An arginine on a strand of the target, a GYD domain-containing protein, is the most distinctive residue of this site: several strands of the starting 91-residue minibinder converge on it.

Target sequence: MEVRAVATYITLLNWTEQGVRAYKDTTKRSQDFAAALSKLGARLVDIYWTVGPYDLVCVVEAPDDETATAASLQLSGAGNVRTTTLRAFGGEEMRRILAKAAG

Starting binder: GSKLKQYTIKKEGLRLGLDVVEEKDSAEVYAILYEKESEDDDGVWLLRIYIGVKLSKKEAKKFIKKLKKYLKKADKDKVIELMEKTEKANQ

Predicted complex (target, then binder):
Amino acid sequence: MEVRAVATYITLLNWTEQGVRAYKDTTKRSQDFAAALSKLGARLVDIYWTVGPYDLVCVVEAPDDETATAASLQLSGAGNVRTTTLRAFGGEEMRRILAKAAG
Amino acid sequence: GSKLKQYTIKKEGLRLGLDVVEEKDSAEVYAILYEKESEDDDGVWLLRIYIGVKLSKKEAKKFIKKLKKYLKKADKDKVIELMEKTEKANQ
């Protein structure tokens, strides 16, 4: 097994027309997404249904951008959401970034 | 329907994630083992191995119990061996 550093992604989601019409399925769809992430070697860390400019927020751990992107395509391909994904850094990661910036 | 249960177990620079999707007669078990990049951990985890297997509920319970046992002993090699063996046996 190849060794890869785990990256954190924050995914902001808006329901499509299809997704909102089938809103009763939302918690089931979230469980399916968590399983799909696990199949790819990623993991759903947290999920929130939100009120505001976004309908859901997810925290995802994945080994690389390709895995995170594959998961987003699988999710979006079902037609229920559109995603905006942020690469996020925790405090320890940020300290490393700051050290790099200092030279 | 199916029900998702998630567990995370940490011990001595190892982190085991277990995502279990229970069905009527079976369970899909996704196991992910992470390892800290260094002893002076600064929050970076490396993906060591992951698997997904479909098992009977009895087999899933036994598999999870053994994984937890080895992880709590920080026995990385036995965790990996059990994960690899279980995946091969259920392909």

That arginine is target R43, met by binder Y7, T8, D19 and I32. The binder's fourth strand also pairs with the backbone of target R4 and V6, while a binder loop reaches the helix carrying target E92 and R96. Structures and effects on binding are all computational predictions, not measurements. Each step makes mutations in the baseline, the best binder so far.

Binder D19 forms a salt bridge with target R43 and a hydrogen bond with target S38, while binder Y50 rests on target L40 and G41. True or false: D19→N with Y50→K binds about as well as the baseline? False; predicted binding is far worse. The variant cannot be placed reliably. Losing the charge pair, the aromatic contact or both could be responsible.

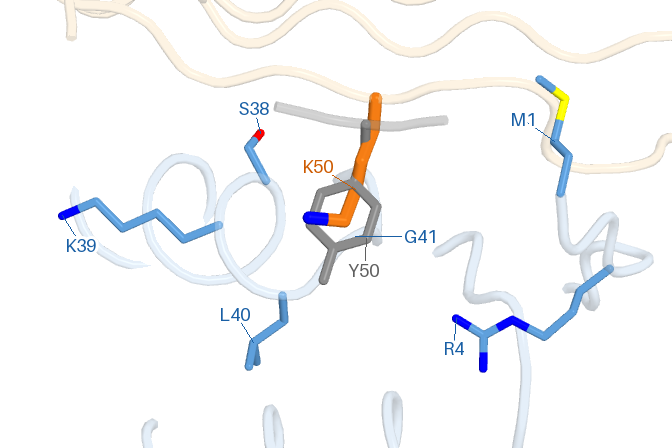
Y50→K near target L40 and G41, with the old side chain gray, the new one orange and target residues blue. Only one of the repeated predictions is pictured each time, with dashes for its possible hydrogen bonds; the description keeps to bonds found in a majority of the models.

Binder T8 hydrogen-bonds to target R43, and binder L47 touches target P63 while pairing with the backbone of target R4. How do T8→E and L47→E affect the thermodynamic favourability of binding? It is predicted to fall. The new arrangement is uncertain, though a charge may suit the surface of target P63 poorly.

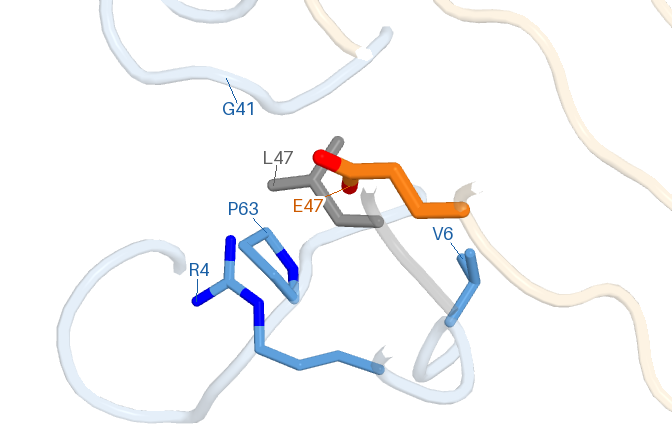
L47→E beside target R4, V6 and P63.

Binder I49, in the fourth strand, only grazes target M1. Does I49→G make binding better? No, it is predicted to be far worse. No dependable complex emerges. So slight a contact hardly explains this; flexible glycine may destabilize the strand.

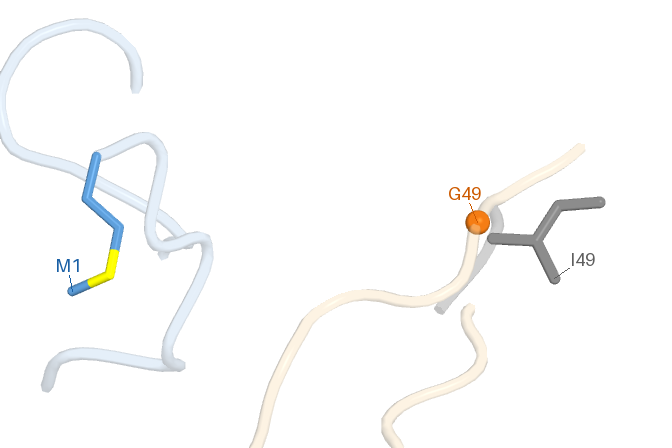
I49→G near target M1.

Binder I32 lies against target R43. How does I32→R look for binding? Poor; predicted binding deteriorates. The binder's position becomes unclear, plausibly because the new arginine repels the target's.

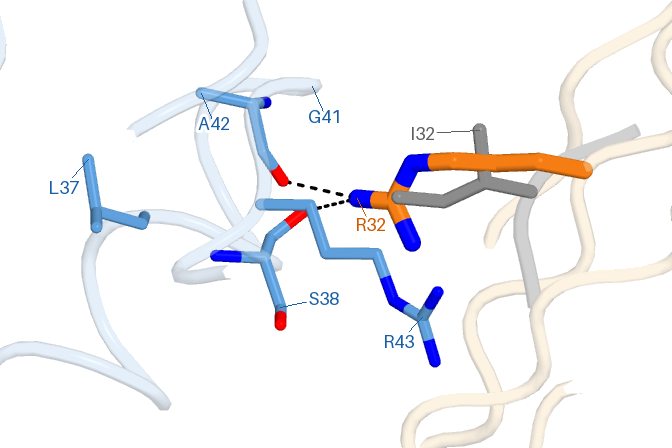
I32→R with target S38, G41, A42 and R43.

Binder R48 brushes target M1 and V3. Is R48→L a gain, a loss or a wash? A predicted gain, and it becomes the baseline. Leucine settles against target V3, which probably prefers a hydrophobic neighbour to a charged one. In the binder's loop, D40 gains a salt bridge to target R95, and binder D42 and V44 reach target G91 and E93, respectively.

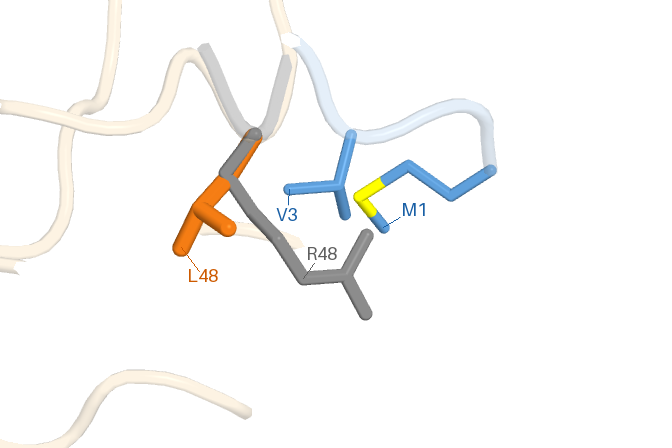
R48→L beside target M1 and V3.

Binder D40 pairs with target R95 but lies near the like charge of target E92, which binder G43 skims. Which binds more tightly, the baseline or D40→H with G43→H? The baseline, by prediction. Binder H43 leans on target E92, but binder H40 has no stable partner. Binder D42 also loses a salt bridge to target R95, and these losses may outweigh a new one between binder D41 and target R96.

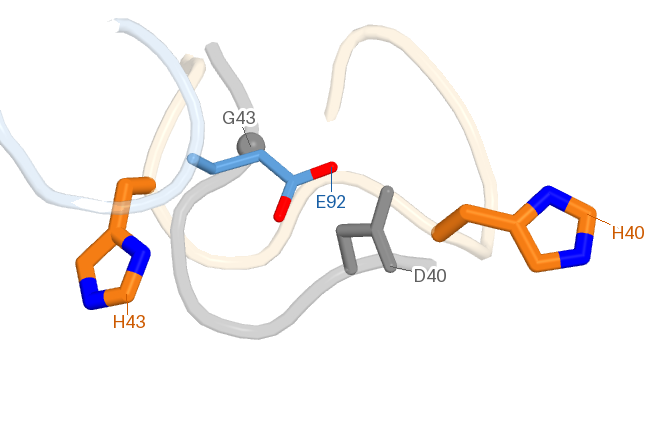
D40→H and G43→H near target E92, with the old binder overlaid on the new pose.

Binder L4 touches target Q31, and binder W45 pairs backbones with target V6. True or false: L4→N with W45→Y leaves binding about equal? False; it is computed to be worse. Tyrosine keeps the backbone bond, but asparagine makes no lasting contact, and binder I32 leaves target R43. Reduced hydrophobic contact is a possible cause.

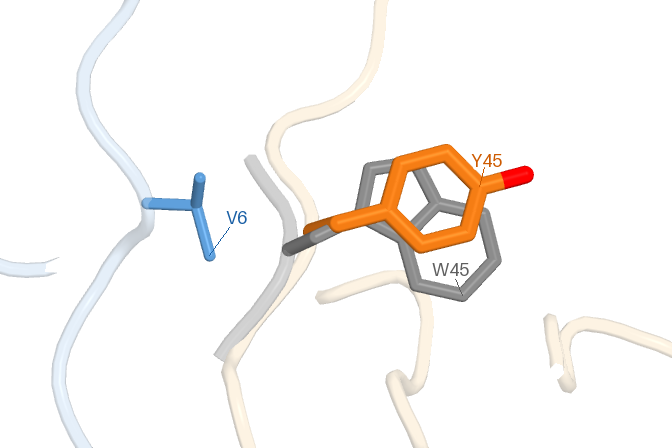
W45→Y beside target V6.

Binder K3 scarcely reaches target Q31, while binder L48 sits on target V3. What do K3→R and L48→Q do to the favourability of binding? It drops sharply in the prediction. No trustworthy placement remains. Polar glutamine may undo the hydrophobic match with target V3, although its effect is not isolated.

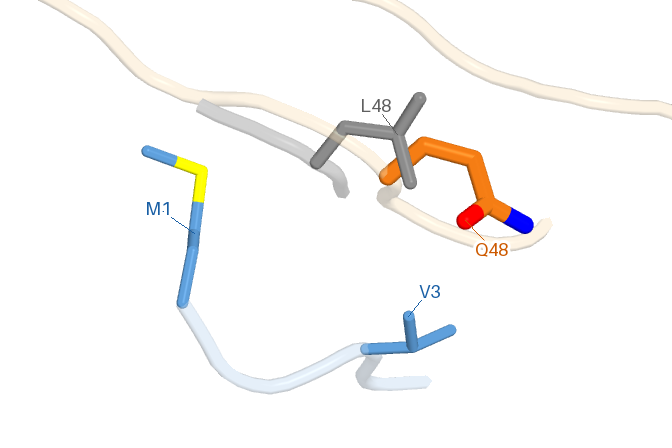
L48→Q near target M1 and V3.

Binder I32 contacts target R43, and binder D41 has no consistent partner. Is binding better with I32→F and D41→E? Yes, predicted binding improves, and both enter the baseline. Phenylalanine spreads across target S38, G41, A42 and R43, while glutamate remains unengaged. The broad ring plausibly suits the surface left open by small glycine and alanine, though the two mutations were not tried separately.

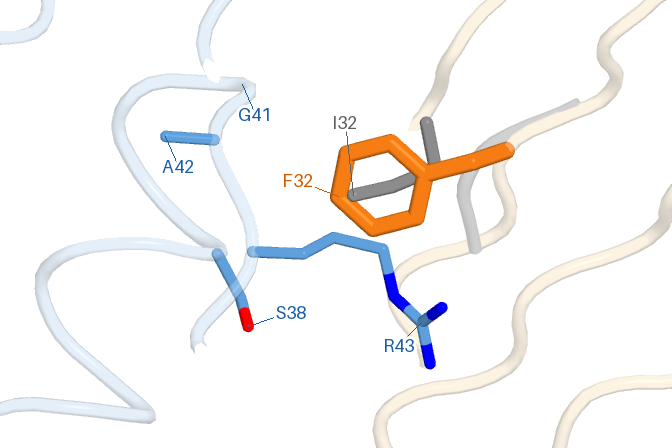
I32→F with target S38, G41, A42 and R43.

Binder F32 now covers that patch, and binder L47 bonds to the backbone of target R4. How do F32→L and L47→F look? Unfavourable; modelled binding weakens. Binder F47 adds contacts with target V6, A62 and P63, but binder L32 reaches only target G41 and R43. The smaller footprint, or the lost salt bridge from binder D40 to target R95, may outweigh those additions.

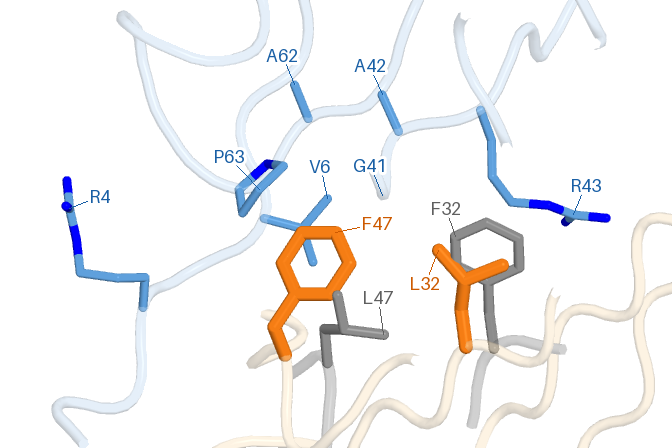
L47→F and F32→L with target V6, G41, R43, A62 and P63.

Binder E37 forms a salt bridge with target R96. A quick check on E37→T: gain, loss or wash? A predicted wash, so the baseline stays. Threonine hydrogen-bonds to target E92, and binder D40 no longer crowds that acid, perhaps offsetting the lost bridge.

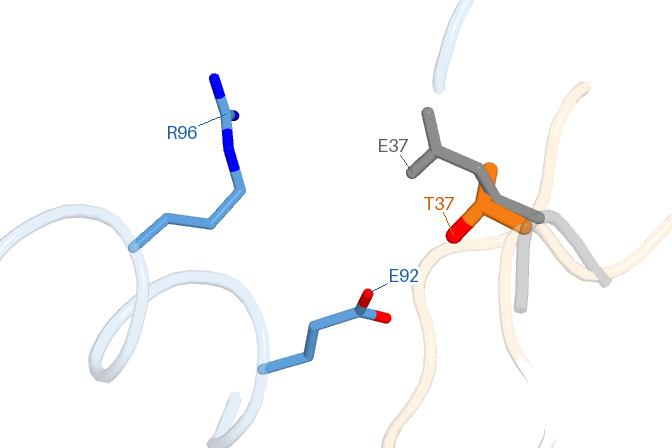
E37→T near target E92 and R96.

Binder L18, in the second strand, has only glancing contact with target R43. Which binds more tightly, L18→K or the baseline? The baseline, by a wide predicted margin. The variant has no well-defined placement. Contacts offer little explanation; lysine may disturb the binder's own hydrophobic packing.

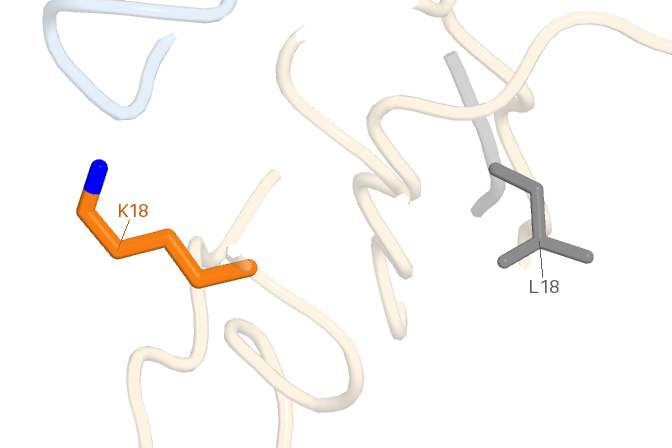
L18→K overlaid on the earlier design's pose, with no target residue near enough to draw.

Binder Y7 hydrogen-bonds through its backbone to target R43, and binder R15 forms a salt bridge with target E61. True or false: Y7→D with R15→A matches the baseline? False; predicted binding is worse. Aspartate keeps the backbone bond, but alanine cannot hold target E61, and binder D40 releases target R95. The missing charge pairs may account for the decline.

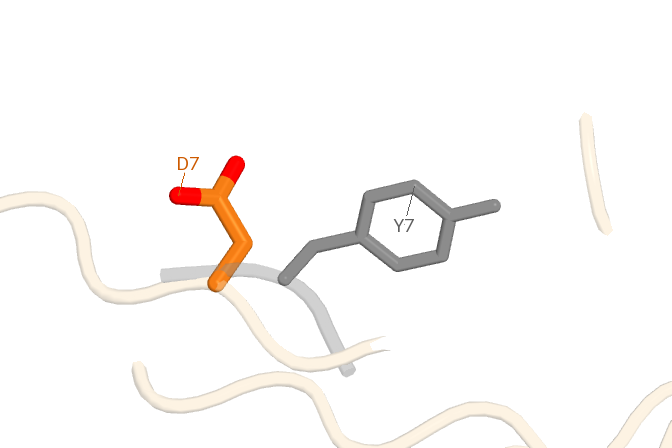
Y7→D, with no target residue within drawing range.

Binder Q6 hydrogen-bonds to the backbone of target L44, and binder Y50 lies over target G41. How does the favourability of binding respond to Q6→F and Y50→L? It is computed to fall steeply. The complex is too uncertain to read. Neither new side chain can hydrogen-bond, which may matter beside exposed target backbone.

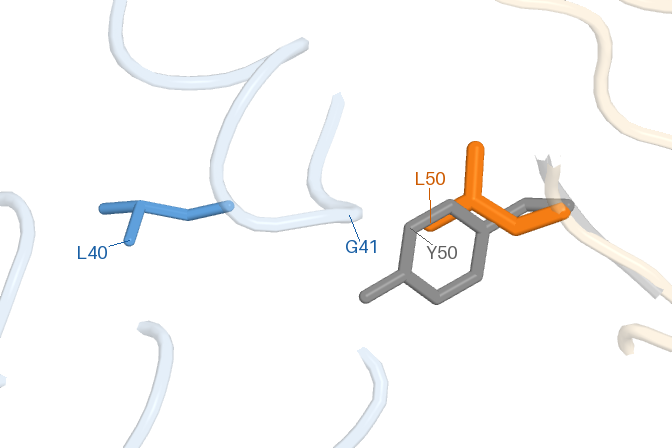
Y50→L near target L40 and G41, with the variant overlaid on the earlier design's pose.

Binder D42 touches target G91 and E92, bonds to the latter's backbone and pairs with target R95; binder L48 meets target V3. Do D42→N and L48→Y improve binding? No, it is expected to worsen. Tyrosine still meets target V3, but asparagine keeps only a hydrogen bond to target R95, and binder D40 loses its bridge there. Weaker loop anchoring is plausible, despite a new salt bridge from binder K36 to target E92.

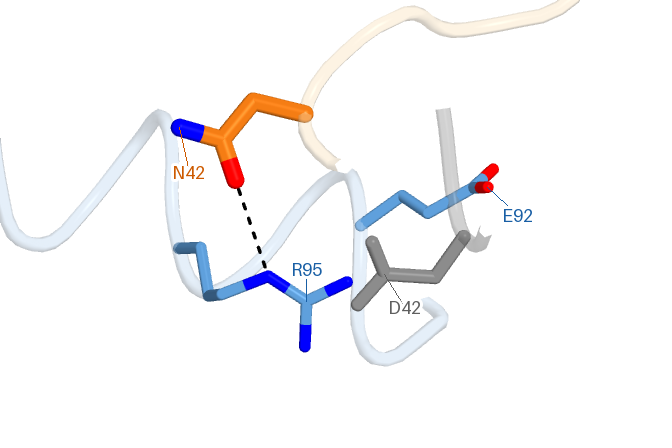
D42→N near target E92 and R95, with the old binder overlaid on the new pose.

Binder Y30 rests against target S38 and K39, while binder D42 engages target G91, E92 and R95. How does Y30→A with D42→N look? Very poor; predicted binding deteriorates greatly. Alanine hardly reaches target S38, and asparagine behaves as before. The drop exceeds that of the previous step, which shared D42→N, suggesting that the tyrosine's cover of this helix matters.

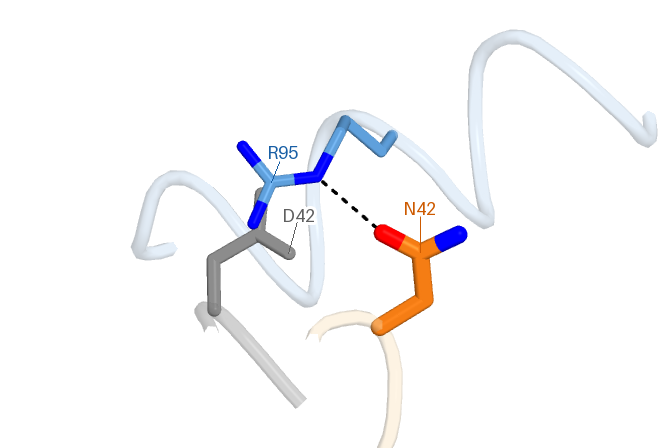
D42→N near target R95, with the old binder superimposed on the new pose.

Binder L4 now touches target A34, and binder V44 contacts target A5 and E93. Are L4→F and V44→P a gain, a loss or a wash? A predicted gain, and both are kept. Phenylalanine spans target A34 and A35, while proline meets target E92 and E93. The ring may cover the small alanines better, and proline may stiffen the loop, but neither can be credited alone.

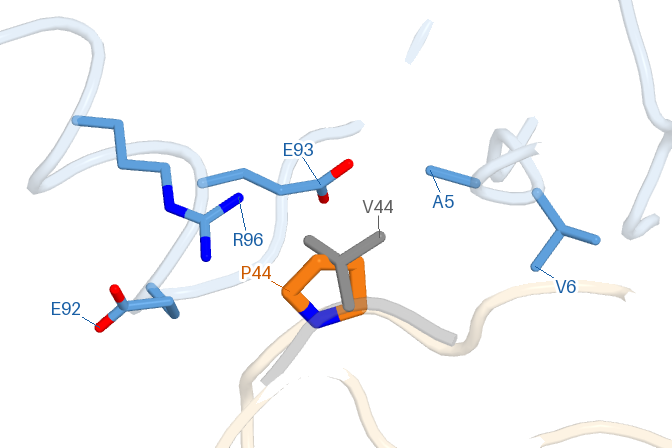
V44→P with target A5, V6, E92, E93 and R96.

The best design overall carries L4→F, I32→F, D41→E, V44→P and R48→L. Its interface is confidently modelled, and it is predicted to bind far better than the start.

Final binder: GSKFKQYTIKKEGLRLGLDVVEEKDSAEVYAFLYEKESEDEDGPWLLLIYIGVKLSKKEAKKFIKKLKKYLKKADKDKVIELMEKTEKANQ

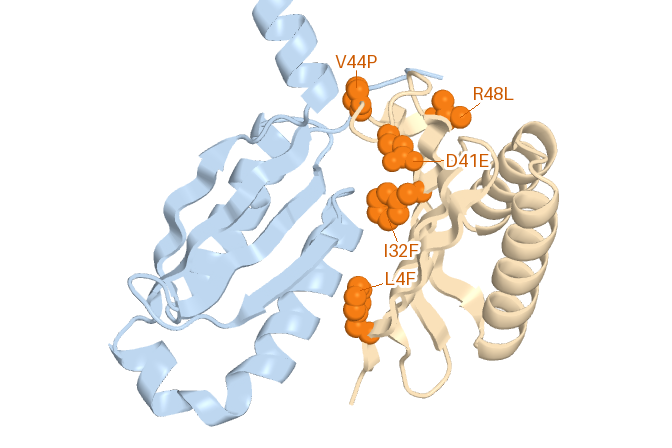
The whole final complex, with the target pale blue, the binder pale orange and side chains that differ from the start as orange spheres.

The predictions favor broad aromatic side chains around the target's small residues: binder F32 over target G41, A42 and R43, binder F4 over target A34 and A35, and binder Y30 and Y50 along target S38 to G41. At binder position 48, facing target V3, they favor leucine, the only improvement shown by a lone mutation.

They also favor keeping the polar framework, although this evidence comes from paired mutations. Binder D19 and T8 hold target R43, binder Q6 bonds to the backbone of target L44, and binder R15 pairs with target E61. Acids at binder positions 40 and 42 suit the helix bearing target R95, while position 37 tolerates threonine. The backbone at binder positions 45 and 47 stays paired with target V6 and R4.

What the predictions discourage is arginine at binder position 32, stripping the binder's charge pairs or aromatic cover, and putting lysine at binder position 18 or glycine at 49, where hydrophobic strand residues appear to matter despite making almost no contact with the target.